The starting design is an 86-residue minibinder that lays its first strand alongside a strand of its target, a bacterial thioesterase domain-containing protein.

Target sequence: MFRVAYPLRFAHCDPAGIAFYPRCLELCDAAVEDWTPAVLGDDRRAMHMGRGLGLPTVSLASTFTAPSRLGDLLDFTVKLTRVGRSSIDLEVDVTCNGTPRFSVHLTQVLIELAGGTSLPWPAEYRQRLEMECQ

Starting design: SVELSEDNPEFKEAKKEVEKIHDKYKQENGLPSTFIIKLPDGLILIKKVYFKDDKGELMLVTAELVLYADENGNPKPEISETIEKV

Folding the sequences together gives this model.
């Protein structure tokens, strides 16, 4: 189970100090990016620059149930829920002091950057993903 | 209260317009993406597509459908399109 916490800063909020949803999704993407080396052993830079691989999000569904405010410390819990041939499904649950704020379900697809085409997971990545999958 | 789901008839009709915008710019080499954001008082659908213009420059079209309740509590879908150079 991967967890990371980020504080909401001015850049994430509207003028009333309420978190603006695109900035919340940017933080969610940061949490998924930080999850990557914990599971795959390579961070996104190593995948991109070292192996020519990308892992873009192709589907995202989020539900916001309570507002978050400037200065809140948001706890992101990242779960891998499915490993496909070339894809993964992730669930990100976001809380503040244990209280739910929003959740995100997303699908990322492994691509070869040179051709822009999807690829099956390399054996070493797939093994790690299958061990992590909940 | 306003029914803020993908089953809302006005959302479904507006979604067809978003699909037309998406299809207009869709190309074989693109990786399209779809985002759905459910807010307590709103529903947002975002579709993105990359395409190359006549000069071969990489462009991004974003089509956004927003469904919120108006001041009378009625669902009001709004569609917007932006095109930007990557």
């Amino acid at each position: 189970m991967f967890r990371v916490a980020y504080p909401l800063r001015f850049a994430h909020c509207d003028p009333a100090g309420i978190a603006f949803y695109p900035r919340c999704l940017e933080l969610c993407d940061a949490a998924v990016e930080d999850w990557t080396p914990a599971v795959l052993g390579d961070d996104r830079r190593a995948m991109h620059m070292g192996r020519g691989l990308g892992l873009p999000t192709v589907s995202l569904a989020s539900t916001f149930t309570a507002p978050s405010r400037l200065g809140d410390l948001l706890d992101f819990t990242v779960k891998l829920t499915r490993v496909g041939r070339s894809s993964i499904d992730l669930e990100v649950d976001v809380t503040c002091n244990g209280t739910p704020r929003f959740s995100v379900h997303l699908t990322q697809v492994l691509i070869e950057l040179a051709g822009g085409t999807s690829l099956p997971w390399p054996a070493e990545y797939r093994q790690r993903l299958e061990m992590e999958c909940q | 209260s306003v029914e803020l789901s993908e089953d809302n008839p006005e959302f479904k009709e507006a979604k067809k317009e978003v699909e037309k915008i998406h299809d207009k710019y869709k190309q074989e080499n693109g990786l399209p993406s779809t985002f759905i954001i459910k807010l307590p008082d709103g529903l947002i659908l975002i579709k993105k597509v990359y395409f190359k213009d006549d000069k071969g420059e990489l462009m991004l079209v974003t089509a956004e459908l927003v469904l919120y309740a108006d001041e009378n509590g009625n669902p009001k879908p709004e569609i917007s399109e932006t095109i930007e150079k990557v």

Binder T34, I36 and K38 make backbone hydrogen bonds along target V58, L60, S62 and F64. At one end of this pairing, binder L31 rests against target P56, V58 and I111. At the other, binder I37 and L39 meet target Y21 and F64.

All structures and binding changes here are computational predictions, not observations. Each round mutates the template, meaning the best design so far.

## Round 1

The mutations are I to V at position 36 and L to G at position 39. I36 pairs with target L60 and S62 and touches A61, while L39 contacts target Y21 and F64. The variant is predicted to perform worse than the template. It has no reliable pose, and lost hydrophobic contact is one possible cause.

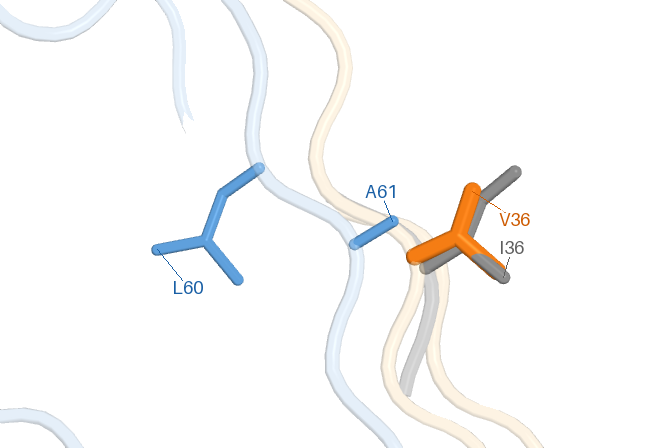
I to V at position 36 near target L60 and A61, with the old side chain gray, the new orange and target residues blue. Only one of the repeated predictions is pictured each time, with dashes for its possible hydrogen bonds; some don't hold up in repeat predictions, and the text doesn't count them.

## Round 2

K to G at position 38 replaces a residue that pairs with target S62 and F64 and leans on T63. Computed binding is weaker, with no dependable placement. Glycine can still make backbone bonds, so the missing side chain or added flexibility is probably responsible.

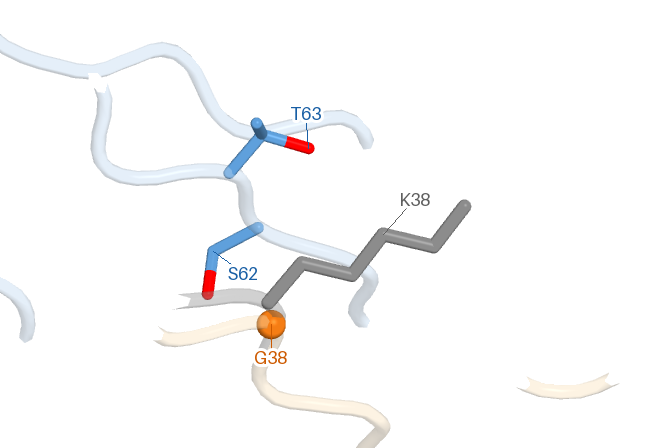
K to G at position 38, with target S62 and T63.

## Round 3

T to L at position 34 accompanies F to L at position 35. T34 pairs with target V58 and L60, and F35 lies against target T57 and L60. Computationally, this binder compares very unfavorably with the template. Its pose is uncertain, though both mutations replace good strand formers, which may matter.

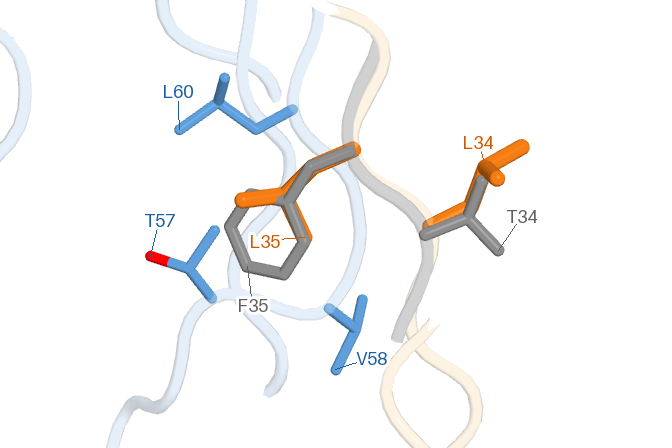
T to L at position 34 and F to L at position 35, with target T57, V58 and L60.

## Round 4

Next are S to A at position 33, which touches target V58, and I to V at position 44, which reaches target Y21 from the second strand. The predicted consequence is improved binding, and both mutations enter the template. Each position keeps its partner. Alanine may suit nonpolar V58 better than serine, but neither mutation is tested alone.

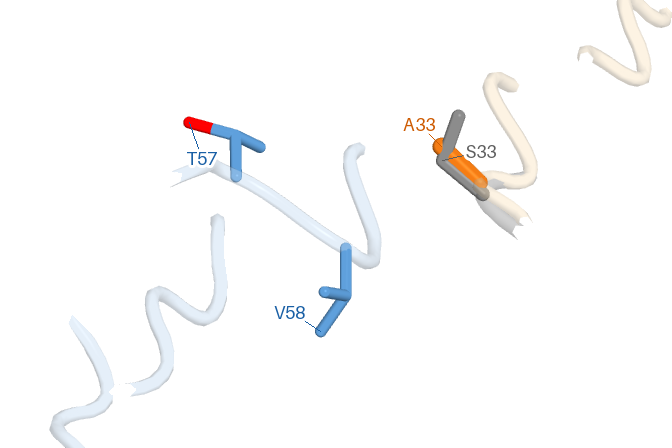
S to A at position 33, with target T57 and V58.

## Round 5

L to F at position 31 comes with I to T at position 46. In the template, L31 contacts target P56 and V58, and I46 grazes target Y21. Together, the mutations loosen modelled binding. F31 only brushes target I111 and T46 makes no lasting contact, suggesting lost hydrophobic packing.

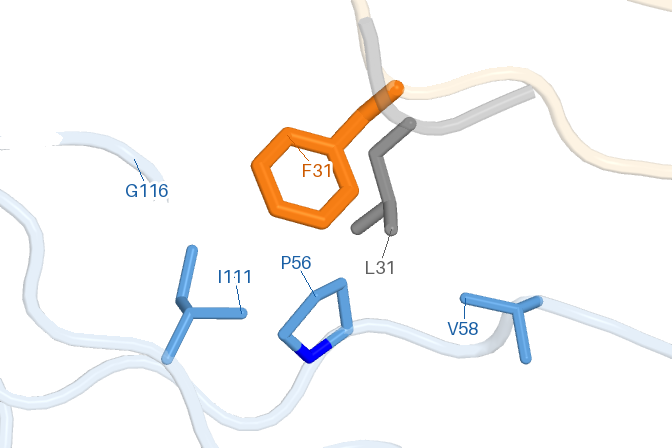
L to F at position 31, with target P56, V58, I111 and G116.

## Round 6

V to F at position 44 enlarges a side chain touching target Y21. With this mutation, the target is expected to find the binder a far looser partner. No trustworthy pose emerges; the ring may be too large for a space that accepts valine or isoleucine.

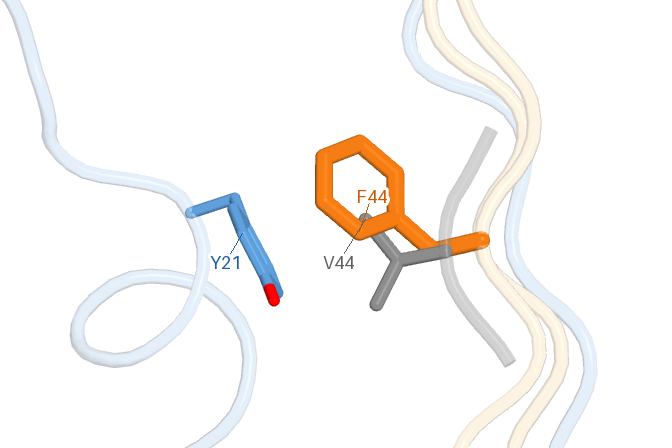
V to F at position 44, with target Y21.

## Round 7

N to G at position 29 alters a loop residue with no persistent target contact. The variant is predicted to outperform the template and replaces it. G29 lightly touches target G115 and G116, while binder L31 trades target P56 for V109 and I111. Glycine may let the loop seat that leucine better.

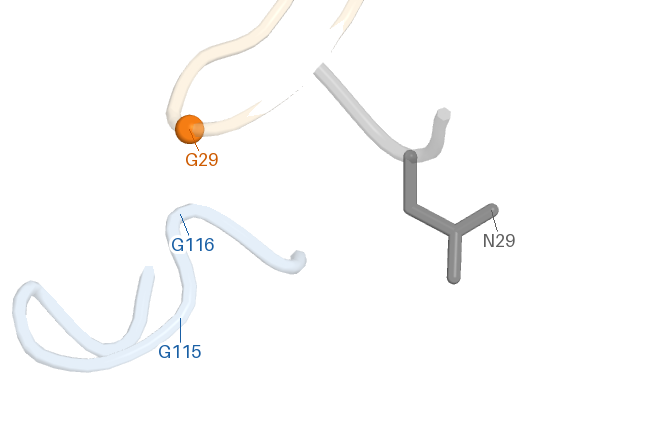
N to G at position 29 near target G115 and G116, with the old binder laid onto the new pose.

## Round 8

A to L at position 33 lengthens the side chain facing target V58. Computed binding is far weaker. The binder cannot be placed reliably, but since serine and alanine both fit, crowding is plausible.

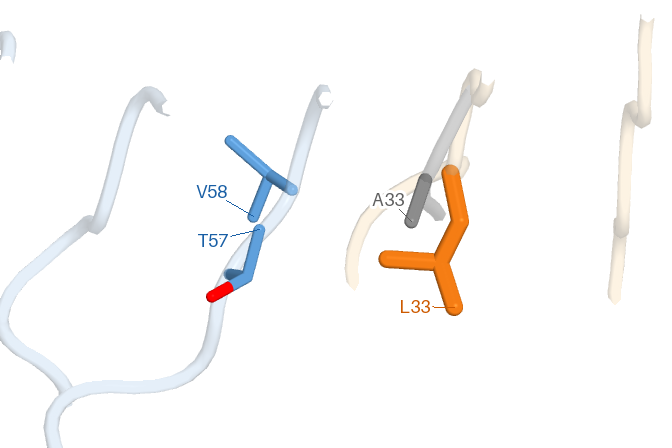
A to L at position 33, with target T57 and V58.

## Round 9

I to L at position 36 joins G to R at position 42. I36 pairs with target L60 and S62; G42 has no stable target contact. Computationally, this binder compares favorably with the template, and both mutations carry forward. L36 keeps the backbone bonds, R42 grazes target Y21, and binder I37 loses target L25. These contacts do not clearly explain the gain.

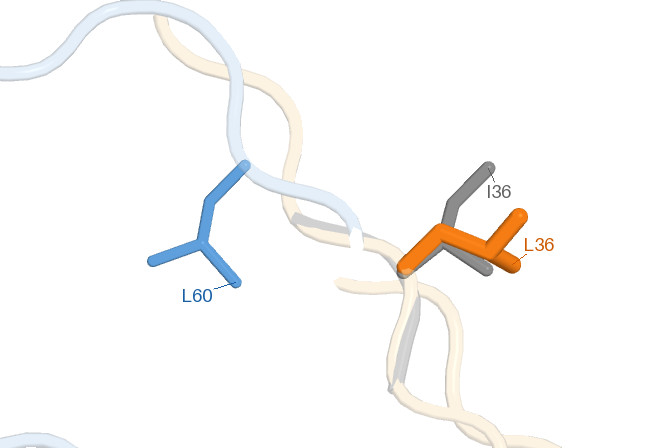
I to L at position 36, with target L60.

## Round 10

The mutations are T to Y at position 34, which pairs with target V58 and L60, and L to F at position 39, which contacts target Y21 and F64. The predicted consequence is much worse binding. Those contacts persist and binder I37 adds target S62, so the contacts leave the drop unexplained.

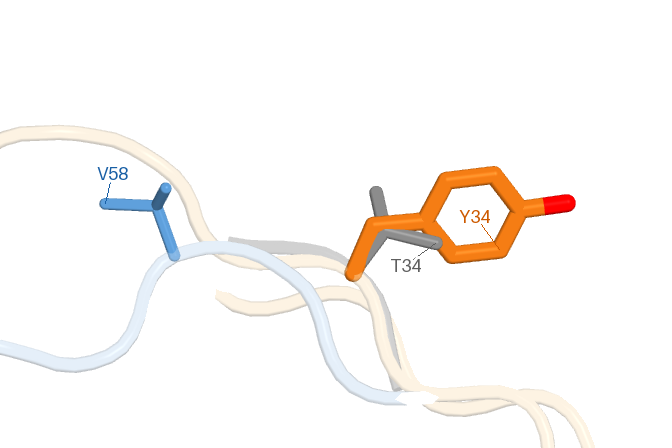
T to Y at position 34, with target V58.

## Round 11

I to M at position 37 and L to W at position 39 both replace residues lying against target Y21 and F64. Built into the template, they greatly loosen modelled binding. No convincing pose results. Tryptophan may crowd the target's rings, or flexible methionine may fit them less well.

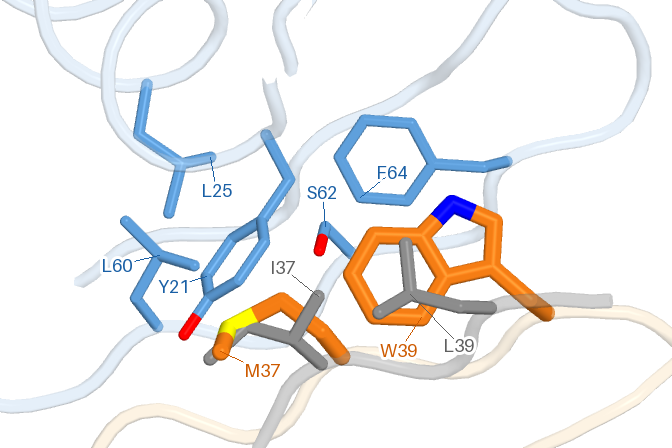
I to M at position 37 and L to W at position 39, with target Y21, L25 and F64.

## Round 12

T to K at position 34 and L to I at position 36 change residues that pair along target V58, L60 and S62. The target is expected to find this binder an about equal partner, and the template stays. The backbone bonds persist, probably because they depend little on these side chains.

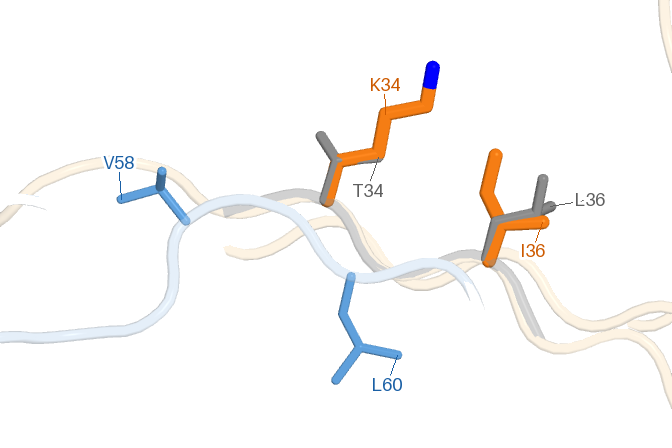
T to K at position 34 and L to I at position 36, with target V58 and L60.

## Round 13

L to F at position 36 puts a ring on the residue paired with target L60 and S62. The variant is predicted to perform about on par with the template, which is kept. The pairing holds and binder I37 gains target S62. Position 36 seems to contribute mainly its backbone.

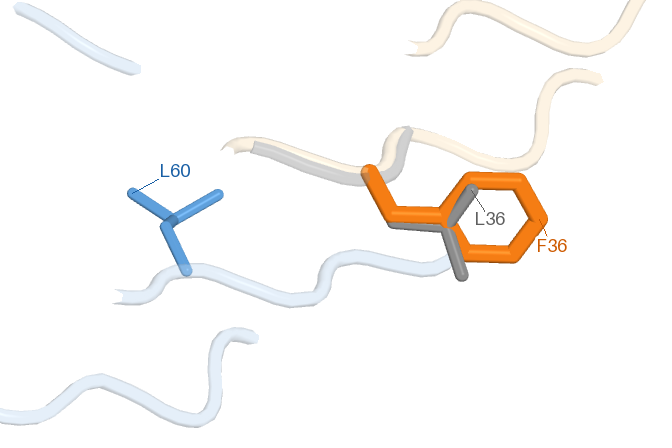
L to F at position 36, with target L60.

## Round 14

A to H at position 33, beside target V58, comes with L to F at position 39, against target Y21 and F64. Computed binding is far weaker, and the pose is unresolved. Added bulk at either site could be responsible, consistent with rounds 8 and 10.

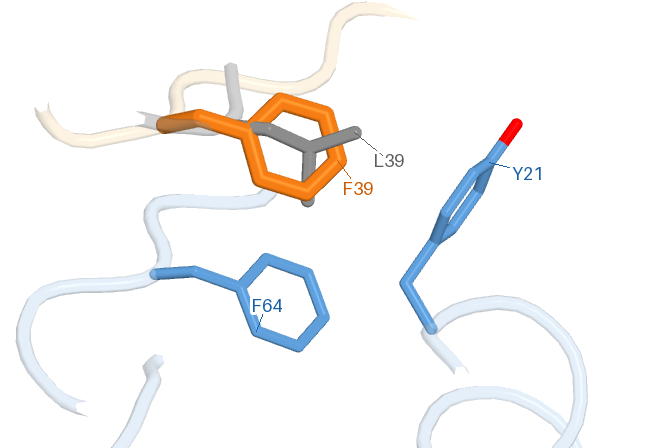
L to F at position 39, with target Y21 and F64.

## Round 15

I to Y at position 37 accompanies E to D at position 64. I37 contacts target Y21 and F64, while binder E64 now only skims Y21. Computationally, this binder compares very unfavorably with the template. It lacks a reliable pose. Tyrosine may overfill the site, though the shorter acid could also contribute.

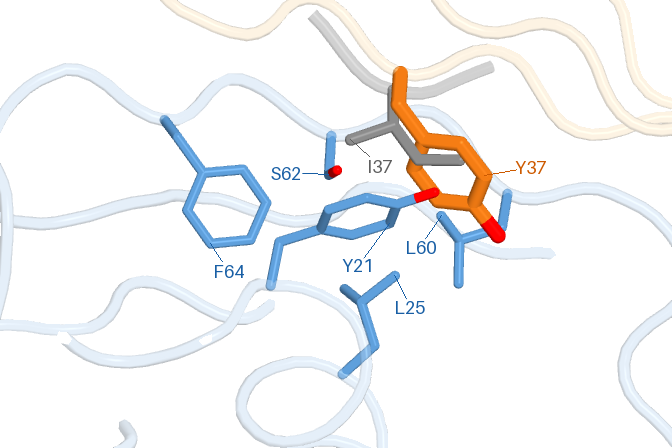
I to Y at position 37 near target Y21, L25 and F64, with the variant laid onto the earlier design's pose.

## Round 16

The mutations are L to V at position 31, nestled among target V58, V109 and I111, and F to H at position 35, against target L60. The predicted consequence is worse binding. V31 touches target P56 and I111, and H35 stays on L60. Shorter reach or greater polarity may weaken the packing.

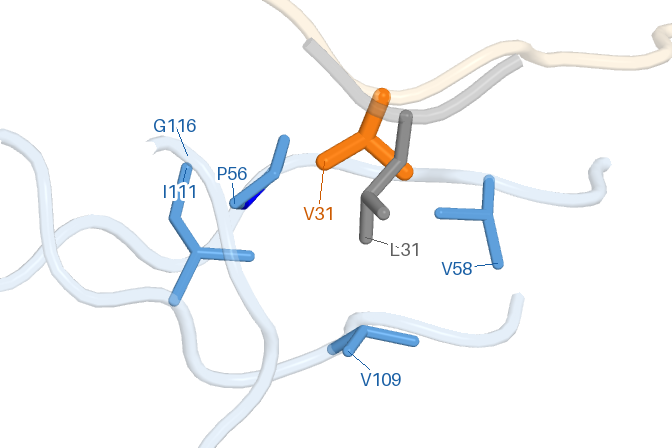
L to V at position 31, with target P56, V58, V109 and I111.

## Round 17

G to N at position 29 and A to S at position 33 restore starting residues. G29 brushes target G115 and G116, and A33 contacts target V58. Put into the template, the pair loosens modelled binding. Both positions keep those contacts and N29 also grazes target T117, but binder L31 loses V58 and V109. That loss may outweigh a new contact between binder L36 and target A61.

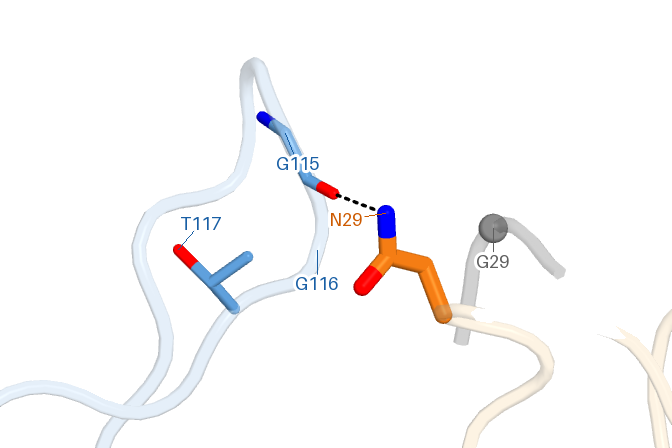
G to N at position 29, with target G115, G116 and T117.

## The final design

The best design is the template from round 9, predicted to bind far better than the start. It carries G29, A33, L36, R42 and V44, and its interface is modelled with confidence.

Final sequence: SVELSEDNPEFKEAKKEVEKIHDKYKQEGGLPATFLIKLPDRLVLIKKVYFKDDKGELMLVTAELVLYADENGNPKPEISETIEKV

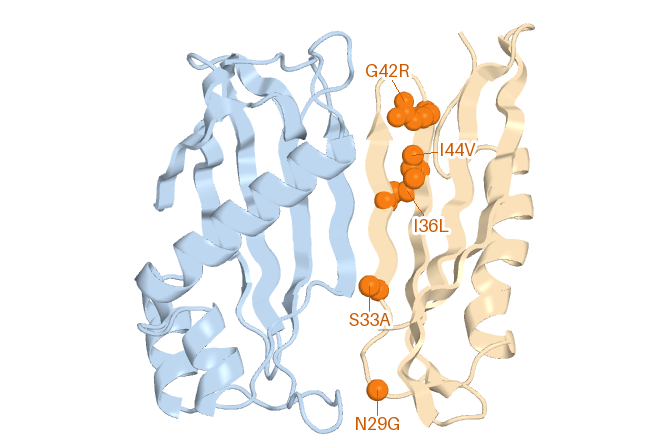
The final complex, with the target pale blue, the binder pale orange and side chains that differ from the start as orange spheres.

## What the target wants

The predictions favor a binder strand whose positions 34, 36 and 38 pair with the target backbone from V58 to F64. Position 36 accepts leucine, isoleucine or phenylalanine, while position 38 does better with lysine, which touches target T63, than with glycine.

Around that pairing, they favor closely fitted nonpolar side chains: binder L31 against target V58, V109 and I111, apparently helped by glycine at 29; a small residue such as A33 against target V58; and F35 against target L60. At the other end, aliphatic binder I37 and L39 meet target Y21 and F64, with binder P40 also on F64.

The clearest things to avoid are leucine at binder position 33, phenylalanine at 44 and glycine at 38, each of which lowers predicted binding on its own. Aromatic residues at 37 or 39 also look unfavorable, although they appear only alongside other mutations.